The starting design is a 114-residue nanobody directed against a bacterial sugar-phosphate isomerase of the RpiB/LacA/LacB family. Every structure and binding effect described here is a computational prediction, not a measurement.

Target sequence: MIYLASDHAGFNLKEIAKQFLDFLEVNYTDLGTDGDEPVDYPDYAKKLVKKMNPKKDKGILFCGTGGGMCVMANRYKGIRAIVGNNEHEVILGRAHNDVNVLCLGGRLTGEKDAKKMIKIFLDTQFLGDNKYKRRIKKLDLK

Starting nanobody: QVQLQESGGGLVQAGGSLRLSCAASGSVVGLVQMGWYRQAPGKQREFVAISTLAHNFLAGSVKGRFTISRDNAKNTVYLQMNSLEPEDTAVYYCNVSLLMRDYWGQGTQVTVSA

Numbering is sequential along each chain, with no antibody scheme applied. The nanobody sits across two target helices and the loop following the second. In CDR3, L99 and M100 reach a largely hydrophobic patch around target I2, L24, V26 and L122. CDR1 lies along target K119 to Q125, and the side chain of target Q125 hydrogen-bonds to binder Y37 and D102. CDR2 covers target I91 to H96 and, with framework F47, meets target L127. Each round modifies the best design so far, the incumbent.

Round 1 tests M100I in CDR3. The methionine packs against target I2, K58 and L122 and shares a backbone hydrogen bond with L122. Upon substitution, the complex is predicted to form less readily, and the starting design stays. Isoleucine keeps I2, L122 and the hydrogen bond but loses K58, while the binder's V32 and Y37 lose their contacts with target I120 and Q125, respectively. A shorter, β-branched side chain probably fills this site less well than flexible methionine.

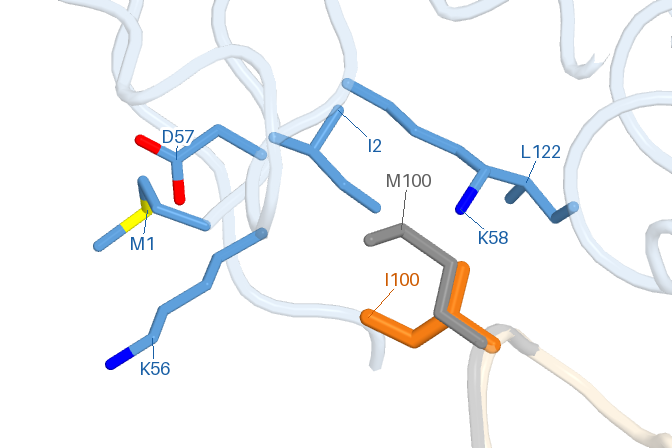
M100I beside target I2, K58 and L122, with the old side chain in gray, the new one in orange and target residues in blue. These views use one predicted model apiece and draw its polar contacts as dashes; the text counts only contacts that most of the models share.

Round 2 makes G30T in CDR1, where the glycine backbone hydrogen-bonds to target K119. After the change, the nanobody is expected to bind as before, and the incumbent stands. Threonine keeps that bond and adds nothing, as might be expected of a main-chain contact.

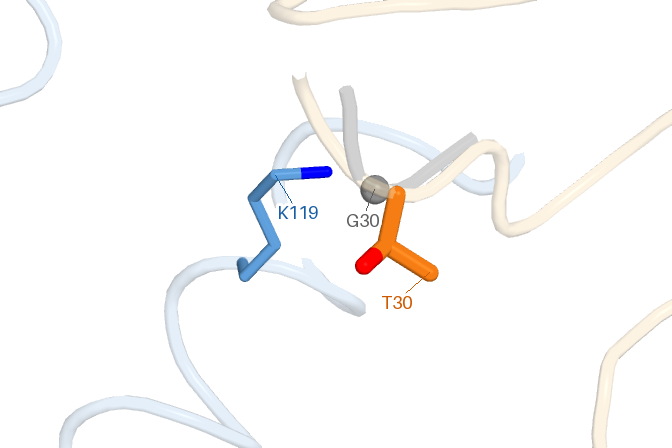
G30T next to target K119.

Round 3 introduces S97N in CDR3. The serine hydrogen-bonds to the backbone of target D123 and rests against Q125. Per the model, the substitution probably leaves affinity unaltered, and it is not retained. Asparagine gives up the hydrogen bond but packs against both residues, suggesting that the bond is dispensable.

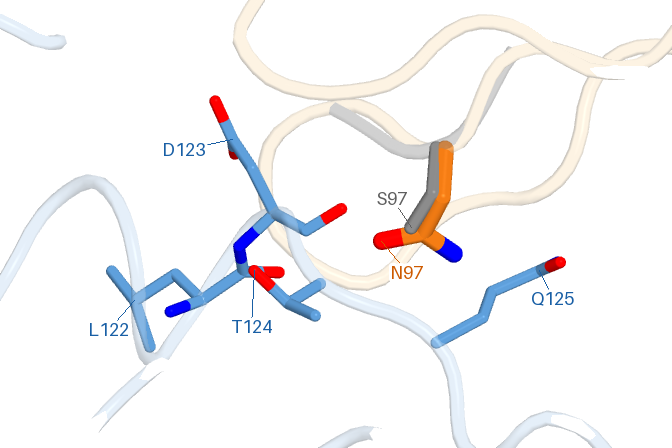
S97N alongside target D123 and Q125.

Round 4 combines V29P/V32I/S97E. Binder V29 only grazes target K119, V32 contacts I120 and D123, and S97 lies against D123 and Q125. The computed result reads as a loss in affinity, so the set is dropped. Proline remains peripheral, I32 loses target I120, and binder Q33 loses target T124. E97 trades the hydrogen bond for packing and brings a negative charge beside target D123. Repulsion is plausible, but no substitution can be singled out.

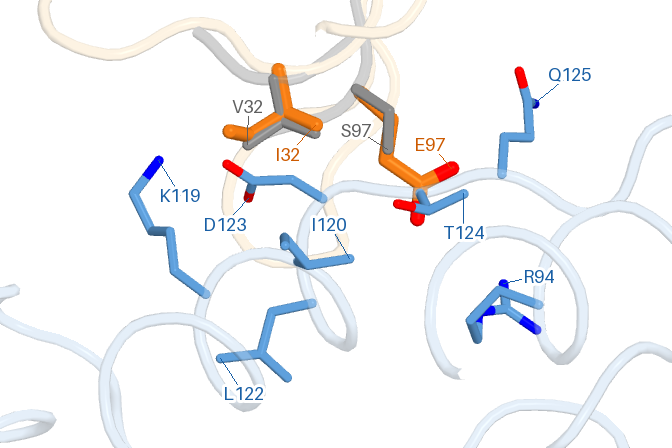
S97E and V32I near target I120, D123 and Q125.

Round 5 applies S97D/L98F/D102E, all in CDR3. Besides the serine's contacts, this affects L98, which brushes target K119 and D123, and D102, which hydrogen-bonds to Q125. Judged against the incumbent, the predicted effect on binding is a large reduction, and the set is discarded. The variant has no reliable placement on the target, so its contacts cannot be read. An acid again sits at position 97, although the other two changes confound that explanation.

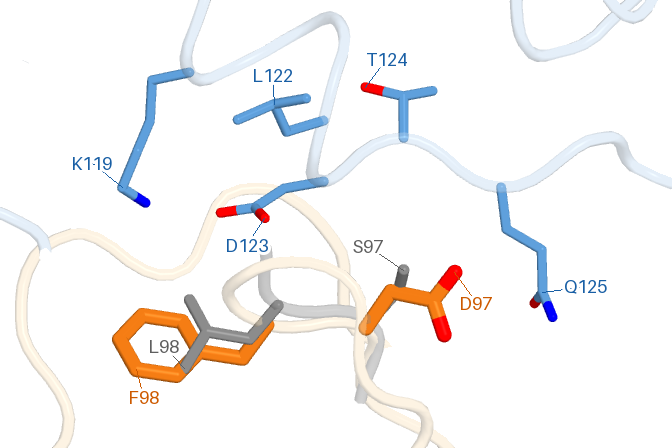
S97D and L98F near target K119, D123 and Q125.

Round 6 tests L58Y at a CDR2 position with no persistent target contact. With tyrosine there, the complex is predicted to form as readily, and the incumbent is kept. The new ring also stays off the target. Nearby, binder H55 gains packing against target H88, without evident benefit.

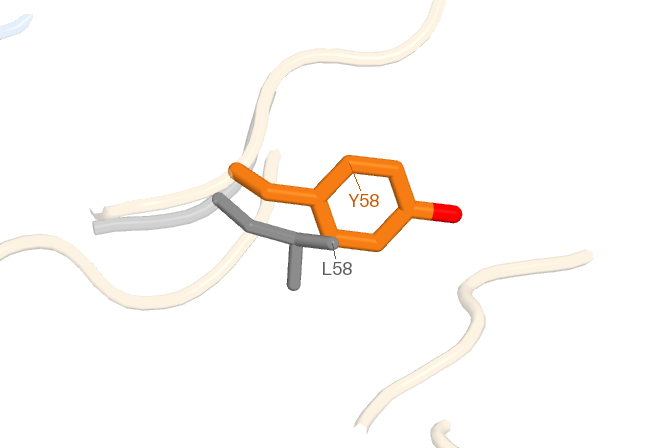
L58Y, with no target residue close enough to be drawn.

Round 7 makes Q33R in CDR1. The glutamine contacts target T124 and Q125 and hydrogen-bonds to the Q125 backbone. After this substitution, the nanobody is predicted to bind far more loosely, and glutamine stays. No dependable binding arrangement emerges. A long, charged side chain may be hard to accommodate so close against the target loop.

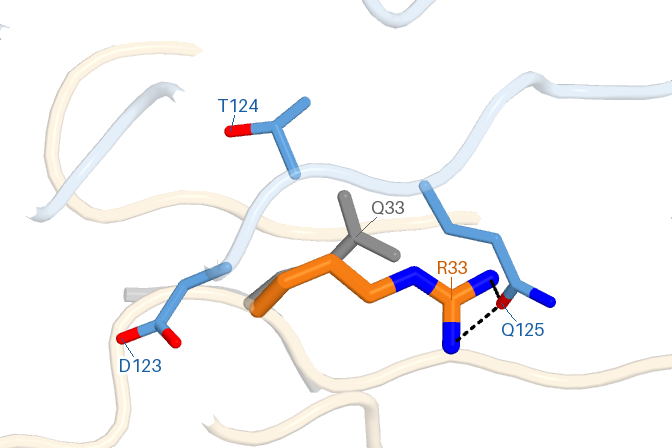
Q33R facing target D123, T124 and Q125.

Round 8 introduces M100G, removing the side chain that contacts target I2, K58 and L122. Per the model, this probably lowers affinity sharply, and it is rejected. The bound position becomes uncertain. Glycine could in principle still form the backbone hydrogen bond, so the likely costs are the missing hydrophobic packing and a more flexible CDR3.

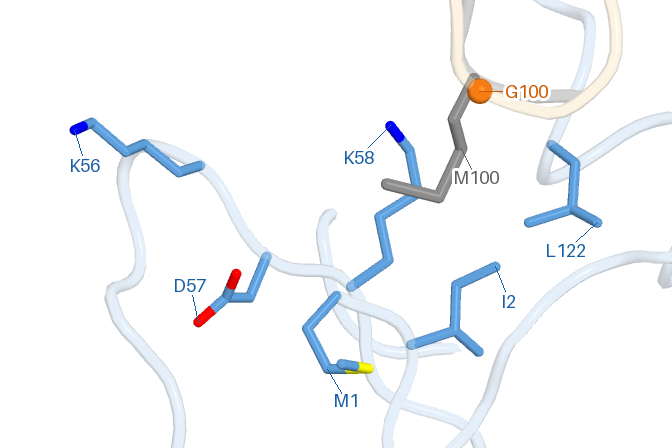
M100G at the site formed by target I2, K58 and L122.

Round 9 combines Q33K/F57R/N95A. Binder Q33 holds the backbone of target Q125, F57 spans I91, L92, A95, H96 and L127, and N95 lightly touches Q125. The prediction points to a large loss in affinity, leaving the incumbent in place. No credible complex is obtained. Lysine repeats the positive charge at position 33, and arginine puts another on a mostly nonpolar surface. Either could be damaging, and the alanine's share is unknown.

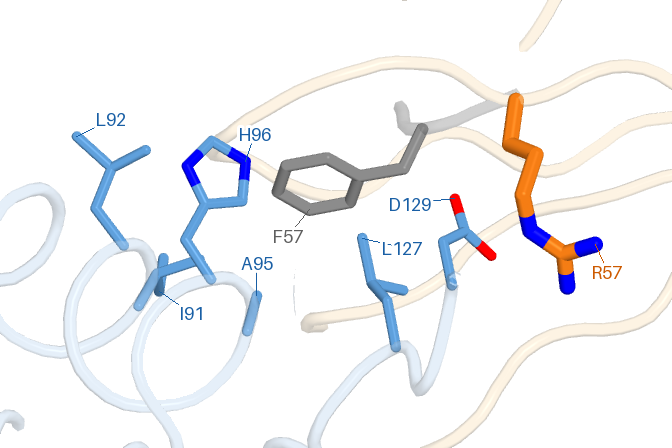
F57R against target I91, L92, A95, H96 and L127.

Round 10 tests Q33H, again replacing the glutamine that lies on target T124 and Q125. Relative to the incumbent, the predicted effect on binding is neutral, and the change is not adopted. Histidine loses T124 but preserves the packing and backbone hydrogen bond with Q125, and binder D102 now also packs against Q125. Set beside arginine and lysine, this suggests that the position suits a compact, largely uncharged hydrogen-bonding group.

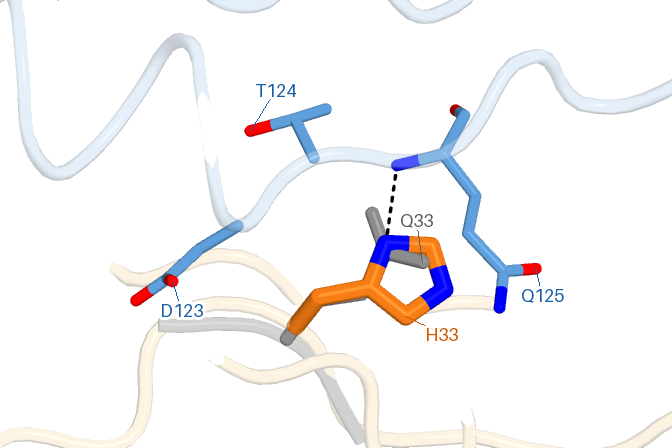
Q33H beside target T124 and Q125.

Round 11 makes L99M in CDR3. The leucine nestles against target L24, V26 and K119, and its backbone hydrogen-bonds to D123. Upon substitution, the complex is predicted to form much less readily, so leucine remains. The variant settles into no trustworthy pose, leaving no contacts to explain the size of the effect. Since both residues are hydrophobic, leucine's particular branched shape may be what matters.

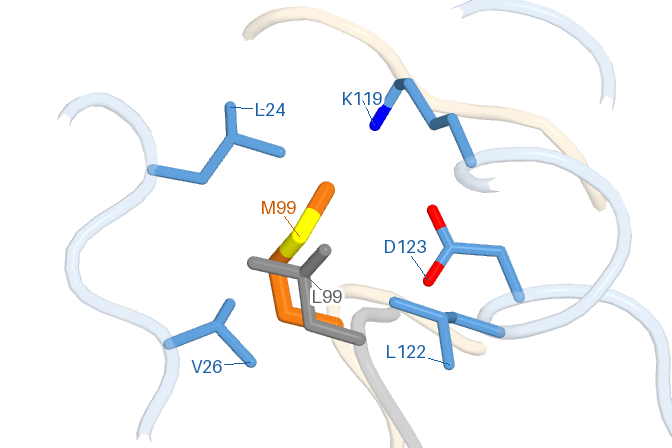
L99M among target L24, V26, K119 and D123.

Round 12 introduces T52V in CDR2, where threonine contacts target I91. After the change, the nanobody is predicted to bind more tightly, and this variant becomes the incumbent. Valine keeps I91 and adds target T124. Binder L53 gains target I120, while Q33 gives up T124. Exchanging a hydroxyl for a methyl group preserves shape and probably suits the nonpolar surroundings, where a hydroxyl would shed water for little return.

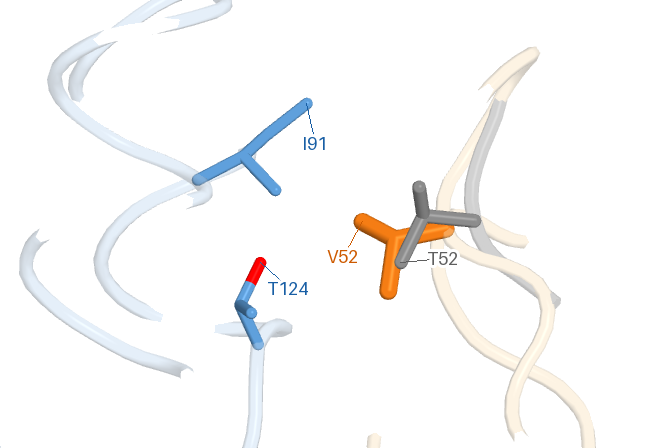
T52V with target I91 and T124.

Round 13 adds G30I/L98F/L99I to the T52V design. Binder G30 hydrogen-bonds to target K119, L98 is marginal, and L99 occupies the L24, V26 and K119 site. Per the model, the combination probably lowers affinity, and it is set aside. I30 loses the hydrogen bond, and F98 remains marginal. I99 retains its backbone bond to target D123 but exchanges L24 for L122. The changes at 30 and 99 are both plausible causes, and this round cannot separate them.

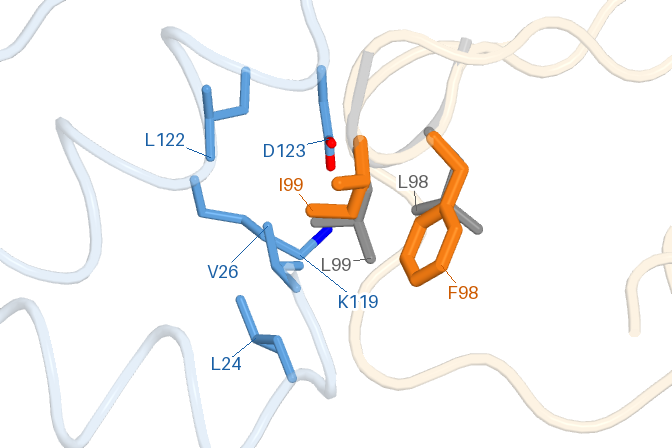
L99I and L98F near target L24, V26, K119 and L122.

Round 14 tests V29S in CDR1, where the valine just reaches target K119. The prediction indicates no real difference in affinity, and the incumbent is unchanged. Serine makes no lasting contact, consistent with a position at the edge of the interface.

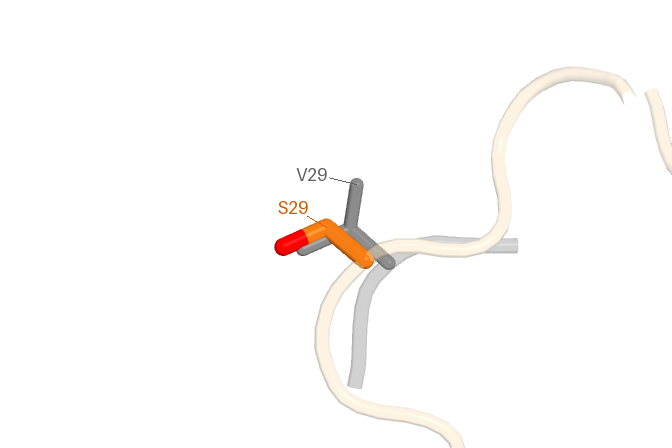
V29S, with no target residue within drawing range.

Round 15 applies H55Y/S97G/D102E. In the incumbent, H55 hydrogen-bonds to target H88 and packs against H88 and I91, S97 bonds to the D123 backbone and contacts Q125, and D102 bonds to Q125. The predicted effect on binding is an improvement, and all three substitutions are carried forward. Y55 keeps its packing without the hydrogen bond, G97 hardly meets the target, and E102 packs against Q125 instead of bonding to it. Binder Q33 and Y37 each lose a hydrogen bond to Q125 as well. The contacts therefore do not explain the gain. A larger ring over target H88 and I91 may help, as may extra freedom in CDR3, but neither is tested alone.

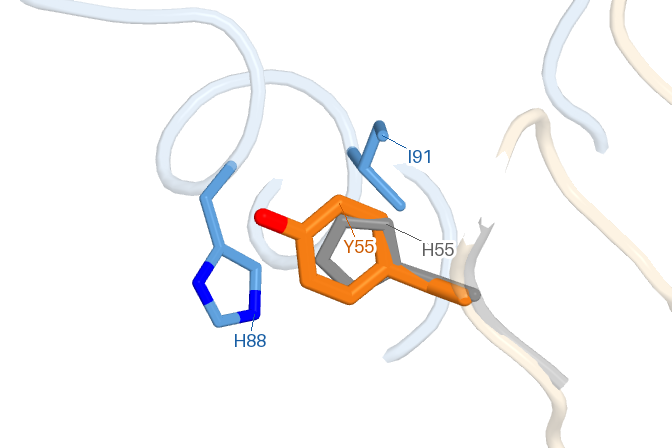
H55Y over target H88 and I91.

Round 16 combines L99Y/M100V/E102N. Binder L99 contacts target L24, V26 and K119, M100 contacts I2, K58 and L122, and E102 rests on Q125. With these substitutions, the complex is predicted to form far less readily, and the incumbent holds. Both backbone hydrogen bonds at 99 and 100 survive, but Y99 loses target K119 and V100 loses K58. A new hydrogen bond from N102 to target Q125 and a new contact between binder V32 and target K119 do not compensate. The earlier single substitutions suggest poorer fit at 99 and 100 as the cause.

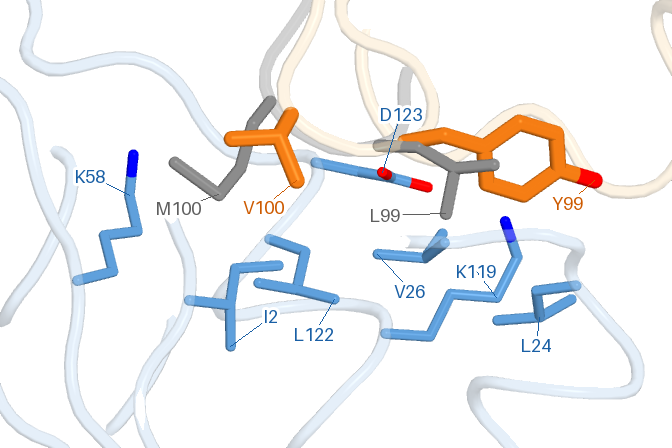
M100V and L99Y among target I2, L24, V26, K58 and L122.

The best design overall is that of round 15, carrying T52V/H55Y/S97G/D102E. It is predicted to bind far better than the starting nanobody, with moderate confidence in the modelled interface.

Final sequence: QVQLQESGGGLVQAGGSLRLSCAASGSVVGLVQMGWYRQAPGKQREFVAISVLAYNFLAGSVKGRFTISRDNAKNTVYLQMNSLEPEDTAVYYCNVGLLMREYWGQGTQVTVSA

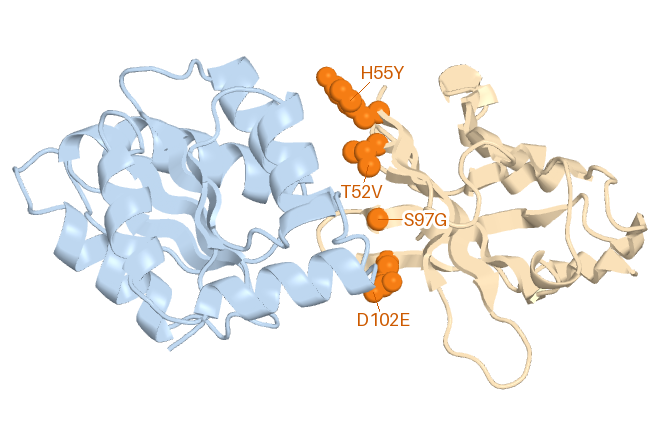
The final complex, with the target in pale blue, the binder in pale orange and the side chains that differ from the start as orange spheres.

For this target, the predictions favor a binder anchored by leucine at 99, against target L24, V26 and K119, and methionine at 100, against I2, K58 and L122, with backbone hydrogen bonds to D123 and L122. Every variant that alters either residue fares worse, even with a hydrophobic replacement. In CDR2 they favor nonpolar and aromatic cover around target I91: valine at 52, the only gain traced to one substitution, along with tyrosine at 55 and phenylalanine at 57, whose support comes from contacts and combined changes. Position 33 suits glutamine or histidine bonding to the target Q125 backbone.

Binder positions 29 and 58 appear to contribute little directly, and the side-chain hydrogen bonds from 55, 97 and 102 appear expendable. The predictions argue against a long, positively charged residue at 33 and, more tentatively, against arginine at 57, an acid at 97 beside target D123, or a residue at 30 that disrupts the backbone bond to target K119.